The starting design is an antibody Fv set against a DUF503 domain-containing protein from a Syntrophomonadaceae bacterium. All structures and binding effects described here are computed, not measured in the laboratory.

Target sequence: MFVAYGKAEIYLPYSQSLKDKRMLVKGVIDRLRKRFSISVAEIDCHELRQRSIIGFSLVSHQNRDLENFLHVIEETLYFYSDQMEITSFHYEINDVFTP

Starting design: VH: DVQLQESGPSLVKPSQTLSLTCSVTGDSVSTQVLSWIRKFPGNRLEYMGYVLSTGYTYYNPSLKSRISITRDTSKNQYYLDLNSVTTEDTATYYCANHKLKYWGQGTLVTVSA VL: DIVLTQSPATLSVTPGNSVSLSCRASQSVGTSLHWYQQKSHESPRLLIKAASNLESGIPSRFSGSGSGTDFTLSINSVETEDFGMYFCQQNYERLLTFGGGTKLEIK

Computed backbone of the complex, before any changes:
Amino acid sequence: MFVAYGKAEIYLPYSQSLKDKRMLVKGVIDRLRKRFSISVAEIDCHELRQRSIIGFSLVSHQNRDLENFLHVIEETLYFYSDQMEITSFHYEINDVFTP
Amino acid sequence: DVQLQESGPSLVKPSQTLSLTCSVTGDSVSTQVLSWIRKFPGNRLEYMGYVLSTGYTYYNPSLKSRISITRDTSKNQYYLDLNSVTTEDTATYYCANHKLKYWGQGTLVTVSA
Amino acid sequence: DIVLTQSPATLSVTPGNSVSLSCRASQSVGTSLHWYQQKSHESPRLLIKAASNLESGIPSRFSGSGSGTDFTLSINSVETEDFGMYFCQQNYERLLTFGGGTKLEIK
């Protein structure tokens, strides 16, 4: 079984309130959930109006599926809004339950 | 903030491959999504393509058969290769982040016999 | 391809006066239209993001407006440091395109 997991750091230079930030972050999280069978949530910076860190994970029986999903996840994040900057994108793919 | 710098030869002969390097320094350098843009004589800008931090690429369809954009994560460097150049490829070449907020200084490449 | 048409090609202005630069898209780009300044021997500088968001460090005399196909960059009380080329750029689709530019010069 292959597992992909990672995180993205988001900067929102035009956000003027925590409500503005949360609307954009919820929107991109909902977009990812709609496109993928993915576990995704904001994992840090909850009280910062201009920053967010989202974490995600997904599984597949093939490593190549996860590589393809990771490309599309990154592109989805990047194109979601001009009011977001993706300042980092980190991931790992592990083969689990294999000695 | 990030800093970008283009490097490579300033003169390339027709039919050869134009090869440029973009070196990235500053915050979050290992995860930059990088674009290449060129500016022709006469101030026309052309978007060439991008590479994601995952290595996925997108190329301008007008260049697709000739262009390659790659990265070396261990060096925080990005590469542009443009094959089979002609004098019409003479331009100032820029690397920039994908949102086009941070730009390199640009490098003039002349294609001439 | 989404074509961006900028007008006028050249705009001569006396410092202290206000100006507006036009960018028209060949199809709707929503608010995915951005403005850059480029001075001689320099790299492009982002001024306005997403039609109307002023970038940090850009003087407040710059402003942007519009949506869909018609966009305007306004400079209130032009200063001598403002002369140079101005480009609009869209990222509504993966193939980013630029306008032909407007040269702002001192009258």

Numbering runs sequentially along each chain rather than following an antibody scheme. The heavy chain covers a target helix bearing His71, Glu74, Glu75 and Tyr78, and reaches the strand from Glu85 to Tyr91. The light chain meets loop residues Tyr14 and Asp82. Salt bridges join heavy-chain Lys101 to target Glu85 and light-chain Arg94 to target Glu75. Each variant is compared with the template, the best design up to that point, initially this one.

## Light-chain H34K

His34 of CDR-L1 packs against target Asp82. The binder with H34K should bind far less avidly than the template. No reliable pose emerges, so contacts cannot explain why. Lysine near aspartate looks attractive, but a long, charged chain may fit poorly where the ring sat.

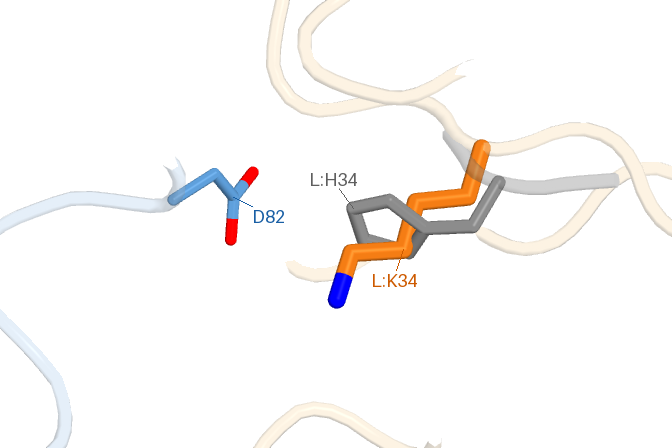
Light-chain H34K beside target Asp82, with the old side chain gray, the new one orange and target residues blue. Here and below, any dashes link polar atoms that lie close in one sampled model; the text goes by what most predictions agree on, which may be fewer bonds.

## Heavy-chain T31V and H98S

Thr31 hydrogen-bonds to the target's Thr87 backbone and packs on Ser88, Phe89 and His90. His98 hydrogen-bonds to target Tyr78 and lies against it and Phe79. With both mutations in place, the binder is predicted to roughly match the template, which stays. Neither new residue holds a steady contact, suggesting that the original side chains contribute less than their contacts imply.

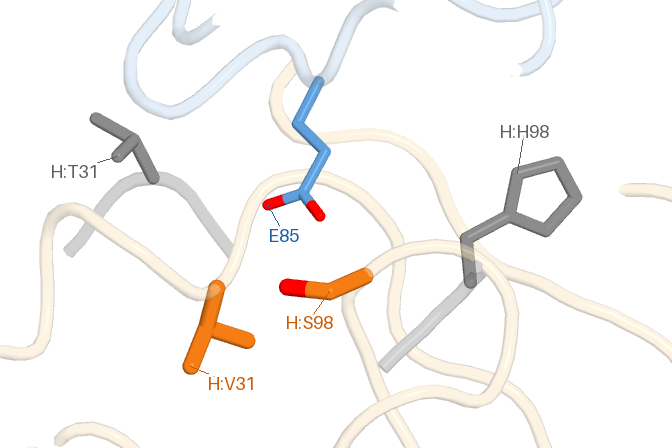
Heavy-chain T31V and H98S with target Glu85, the old binder laid onto the new pose.

## Heavy-chain Y50I and light-chain A50S

Heavy-chain Tyr50 hydrogen-bonds to target Glu75 and packs on Phe79, while light-chain Ala50 grazes Asp82. Little effect on affinity is expected, and the template stands. Ile50 and heavy-chain Leu52 now pack on target Tyr78, and Ser50 stays peripheral. That gain may offset the lost tyrosine bond and the packing that heavy-chain His98 gives up.

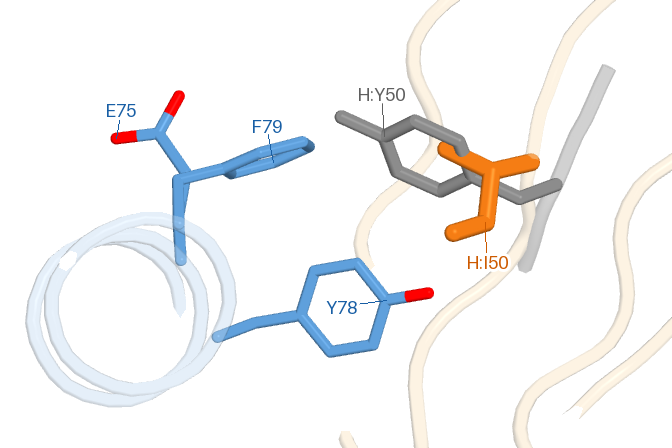
Heavy-chain Y50I with target Glu75, Tyr78 and Phe79.

## Heavy-chain S30F and Y50N

Ser30 only brushes target His90, while Tyr50 engages Glu75 and Phe79. This variant should bind less avidly than the template. Neither replacement makes a lasting contact. Unlike isoleucine, asparagine offers no packing in exchange for the tyrosine, though the bulky Phe30 could also be responsible.

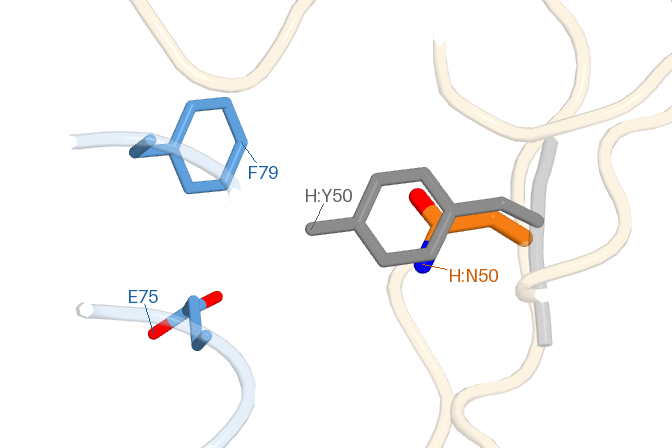
Heavy-chain Y50N with target Glu75 and Phe79.

## Heavy-chain T54I and Y56I

In CDR-H2, Thr54 hydrogen-bonds to target Glu74 through both backbone and side chain and packs on Phe89 and Tyr91. Tyr56 rests on target His71. With these mutations, the binder is predicted to underperform the template. Ile54 keeps the backbone bond and packs on Leu70, His71 and Tyr91, while Ile56 still touches His71. Losing the hydroxyl beside the carboxylate, the aromatic ring beside the histidine, or both may be the cost.

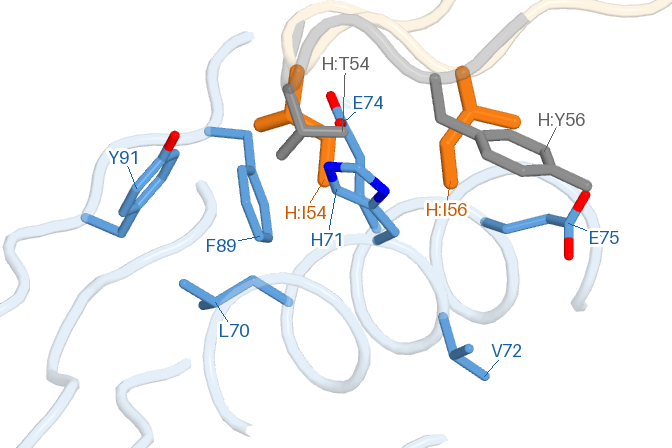
Heavy-chain T54I and Y56I with target Leu70, His71, Glu74, Phe89 and Tyr91.

## Heavy-chain H98M

His98 of CDR-H3 offers both hydrogen bonding and packing at target Tyr78, and also touches Phe79. Essentially no change in affinity is expected, so the template remains. Methionine packs on both rings without the hydrogen bonds, and heavy-chain Thr31 loses its bond to target Thr87. As with serine earlier, the histidine's polar contacts appear dispensable.

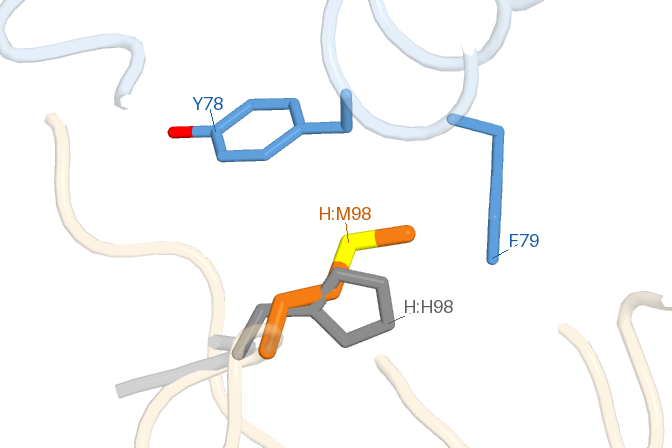
Heavy-chain H98M with target Tyr78 and Phe79.

## Heavy-chain Y56R and light-chain L54G

Tyr56 packs on target His71, and Leu54 of CDR-L2 has only a glancing contact with Tyr14. The variant should bind much less avidly than the template. The model cannot place it with confidence, leaving the cause open. Arginine may be a poor substitute for the ring, or glycine may loosen the light-chain loop.

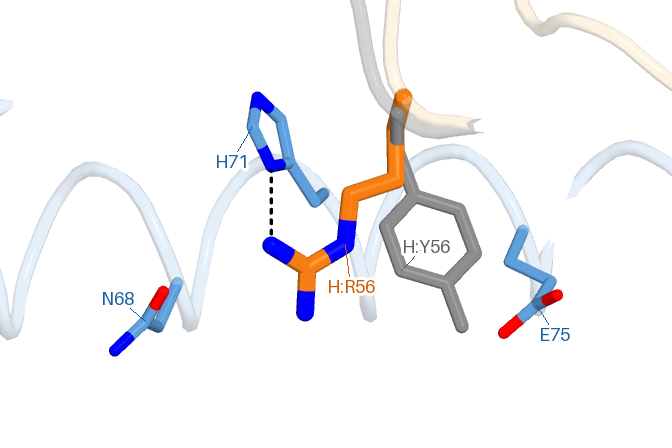
Heavy-chain Y56R with target Asn68, His71 and Glu75.

## Heavy-chain K99Q

Lys99 hydrogen-bonds to the target backbone at Tyr78 and Ser81. With K99Q in place, the binder is predicted to about equal the template and is not carried forward. Glutamine packs on Tyr78, Ser81 and Glu85 and bonds to the Met84 backbone. Meanwhile heavy-chain Thr54 loses its side-chain bond to Glu74 and its Phe89 packing, and Thr31 its bond to Thr87, so gains and losses may cancel.

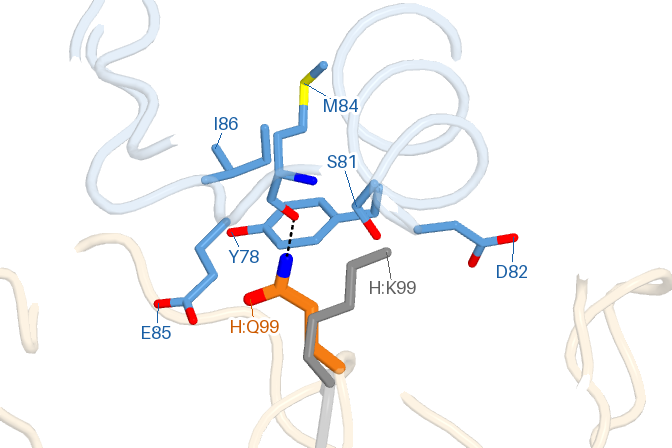
Heavy-chain K99Q with target Tyr78, Ser81, Met84, Glu85 and Ile86.

## Heavy-chain V33L and Y56R

Val33 just reaches target Glu74, and Tyr56 sits on His71. The expected effect on affinity is detrimental. Leu33 packs on target Tyr78 and Phe79 and Arg56 still contacts His71, but heavy-chain Thr31 loses Thr87 and Ser88, and His98 loses Phe79. The larger leucine may displace its neighbours, although every replacement of Tyr56 has also accompanied a predicted decline.

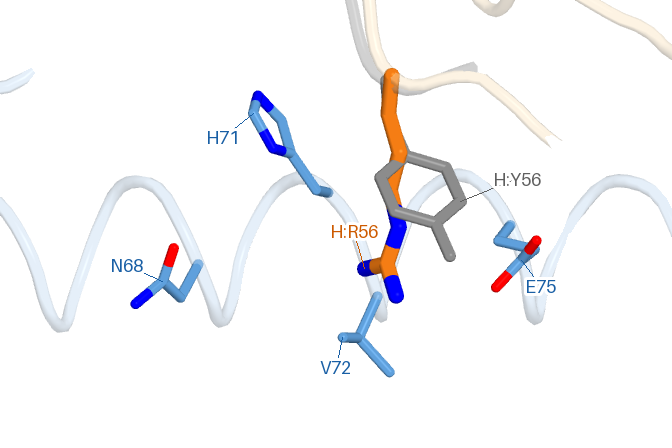
Heavy-chain Y56R with target Asn68, His71, Val72 and Glu75.

## Heavy-chain V33A and S53A

Val33 makes little contact beyond skimming target Glu74, to which Ser53 hydrogen-bonds through backbone and side chain. The binder with both alanines should bind more avidly than the template, and it takes over that role.

Ala33 packs on target Tyr78 and bonds to it through its own backbone. Ala53 keeps the backbone bond to Glu74 and packs on Phe89. Heavy-chain Thr31 trades its Thr87 bond for a backbone-to-backbone bond with Phe89. Smaller side chains plausibly let the loops settle closer to helix and strand, though neither mutation can be credited alone.

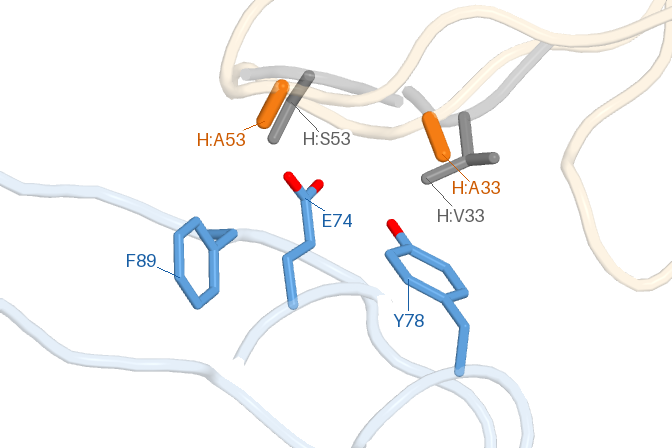
Heavy-chain V33A and S53A with target Glu74, Tyr78 and Phe89.

## Heavy-chain L52V and light-chain A50K

Leu52 lies against target Glu74 and Glu75, and light-chain Ala50 sits at the fringe of Asp82. With this pair, the binder is predicted to fall far below the template. There is no dependable pose to interpret. Valine may be too short to reach the helix, or lysine, as at light-chain position 34, may be hard to accommodate near Asp82.

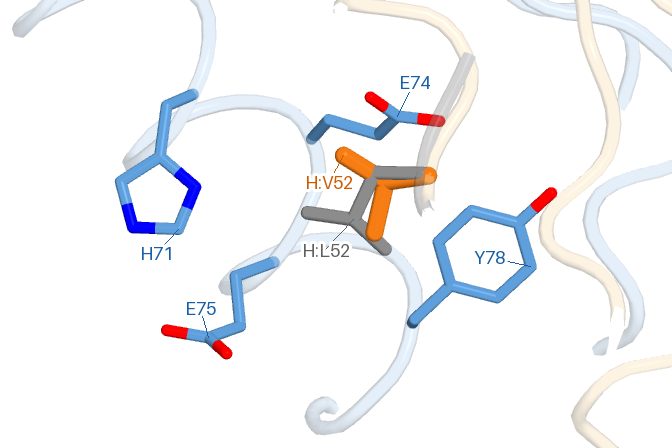
Heavy-chain L52V laid onto the earlier design's pose, with target His71, Glu74, Glu75 and Tyr78.

## Heavy-chain L52F and light-chain E55I

Leu52 packs on the helix glutamates, while light-chain Glu55 hydrogen-bonds to and packs on target Tyr14. Affinity is expected to drop. Phe52 spreads across target His71, Glu74, Glu75 and Tyr78, but heavy-chain Tyr50 loses its bond to Glu75, and Ile55 hardly meets Tyr14. The ring may crowd its neighbours, although the light-chain change could contribute.

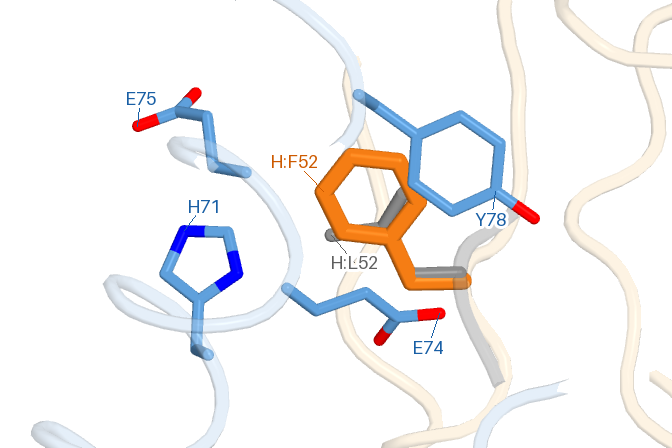
Heavy-chain L52F with target His71, Glu74, Glu75 and Tyr78.

## Heavy-chain L52F and T54L

Leu52 contacts target Glu74 and Glu75. Thr54 hydrogen-bonds to Glu74 and, in this template, nestles among Leu70, His71, Phe89 and Tyr91. The variant should bind far less avidly than the template.

Phe52 adds packing on Tyr78 and Phe79, but Leu54 makes no hydrogen bond to Glu74. Heavy-chain Thr31 and Ala53 let go of Phe89, and Ala33 loses its bond to Tyr78. The added bulk in CDR-H2 probably undoes the close seating that came with the alanines.

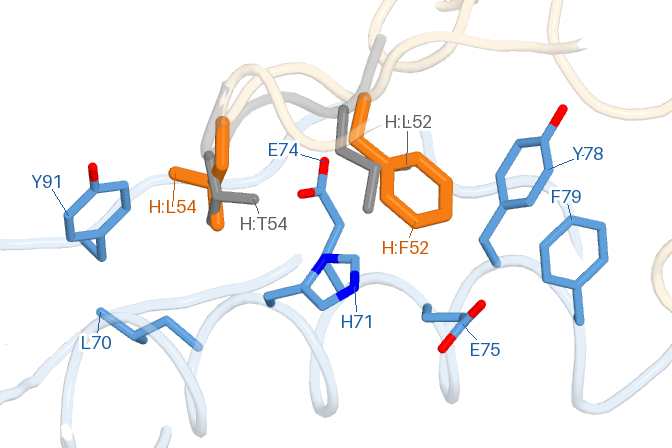
Heavy-chain L52F and T54L with target Leu70, His71, Glu74, Glu75, Tyr78 and Tyr91.

## Heavy-chain T31D

Thr31 pairs its backbone with that of target Phe89. With T31D in place, the binder is predicted to perform much like the template, which is retained. Aspartate makes the same bond. A main-chain interaction needs no particular side chain, which may explain the tolerance here.

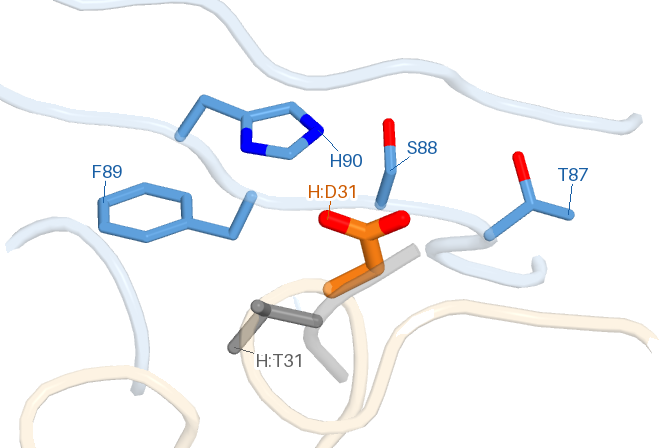
Heavy-chain T31D with target Thr87, Ser88, Phe89 and His90.

## Heavy-chain K99Q with Ala33 and Ala53 present

Lys99 still bonds to the target backbone at Tyr78 and Ser81. The expected effect of K99Q on affinity is now strongly beneficial, and this variant becomes the template.

Gln99 packs on Tyr78 and Ser81 and hydrogen-bonds to the backbone of Ser81, Met84 and Ile86. Light-chain Lys49 also gains a bond to the Ser81 backbone, while heavy-chain Ala33 loses its bond to Tyr78. An amide can both donate and accept hydrogen bonds, which suits exposed main chain. The same mutation was neutral earlier, so the alanines presumably allow a pose that can exploit it.

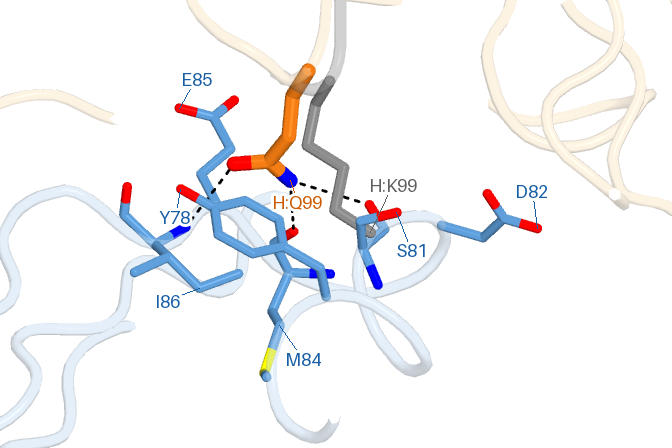
Heavy-chain K99Q with target Tyr78, Ser81, Met84, Glu85 and Ile86.

## Heavy-chain S30A and light-chain E55P

Ser30 lightly touches target Ser88 and His90. Light-chain Glu55 hydrogen-bonds to Tyr14 but now lies close to the like-charged target Glu85. The variant should bind more avidly than the template, and replaces it.

Ala30 merely brushes Phe89, Pro55 scarcely touches Tyr14, and light-chain Lys49 loses its Ser81 bond, so new contacts do not explain the gain. Relief of charge repulsion may help, as may proline's rigidity. Isoleucine also removed the charge, with no predicted gain alongside L52F, and S30A may share the credit.

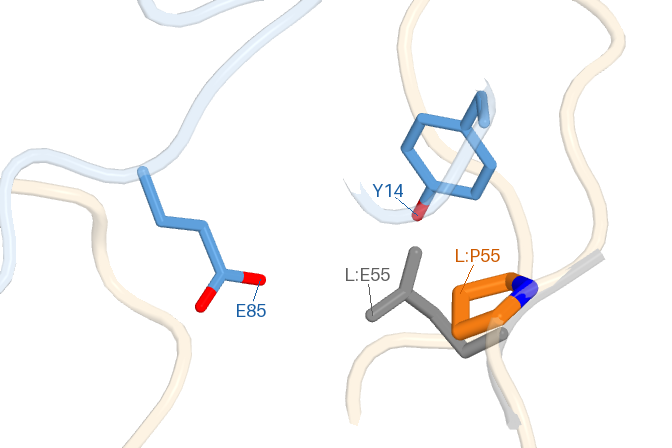
Light-chain E55P with target Tyr14 and Glu85.

## Heavy-chain Q99T and light-chain P55L

Gln99 packs on target Tyr78, Ser81 and Glu85 and bonds to the Met84 and Ile86 backbone, while Pro55 skims Tyr14. With these mutations, the binder is predicted to underperform the template. Thr99 retains only the Tyr78 packing, and Leu55 remains marginal. Light-chain Lys49 leaves Tyr14 and bonds to Ser81, which light-chain Asn91 releases. Threonine is probably too short to replace the amide, though losing proline may also matter.

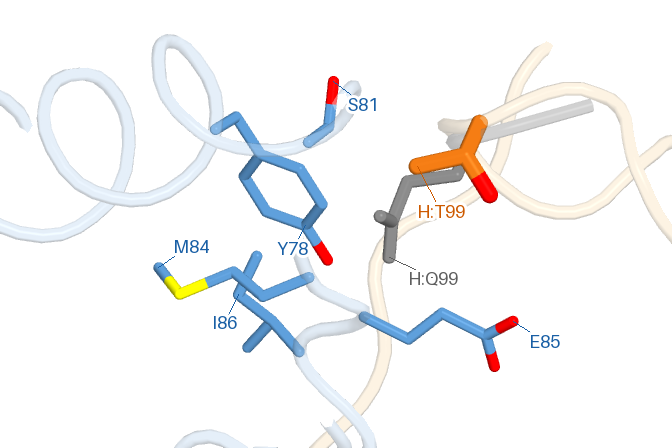
Heavy-chain Q99T with target Tyr78, Ser81, Met84, Glu85 and Ile86.

## What this target wants

The best design overall carries heavy-chain S30A, V33A, S53A and K99Q with light-chain E55P. It is predicted to bind far better than the start, with a confidently modelled interface.

Final design: VH: DVQLQESGPSLVKPSQTLSLTCSVTGDSVATQALSWIRKFPGNRLEYMGYVLATGYTYYNPSLKSRISITRDTSKNQYYLDLNSVTTEDTATYYCANHQLKYWGQGTLVTVSA VL: DIVLTQSPATLSVTPGNSVSLSCRASQSVGTSLHWYQQKSHESPRLLIKAASNLPSGIPSRFSGSGSGTDFTLSINSVETEDFGMYFCQQNYERLLTFGGGTKLEIK

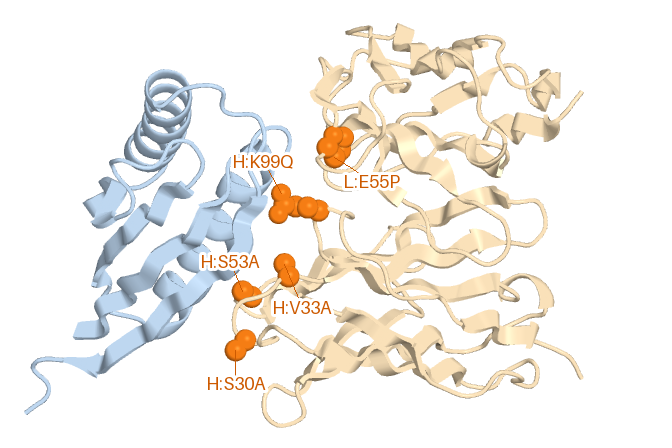
The final complex, with the target pale blue, the binder pale orange and side chains that differ from the start as orange spheres.

The predictions favor a heavy chain seated closely on the target's helix and strand. That means alanines at 33 and 53 against target Tyr78 and Phe89, a medium-sized leucine at 52, a small hydroxyl-bearing threonine at 54 for Glu74, and tyrosine at 56 on His71. Given that seating, glutamine at heavy-chain 99 bonds to the target's Met84 and Ile86 backbone and brings the clearest single predicted gain. Heavy-chain positions 31 and 98 are tolerant.

Around this core, the favored design keeps light-chain Ser32 and Asn91 bonded to target Asp82, along with the salt bridges to Glu75 and Glu85, though none of these binder residues was varied. It also pairs alanine at heavy-chain 30 with a compact, uncharged proline at light-chain 55.

The models argue against extra bulk at heavy-chain 30, 33, 52 and 54, shortening 52 or 99, replacing Tyr56, and introducing lysine at light-chain 34 or 50 beside Asp82. Most of these warnings come from paired mutations, so they are less certain for any one position.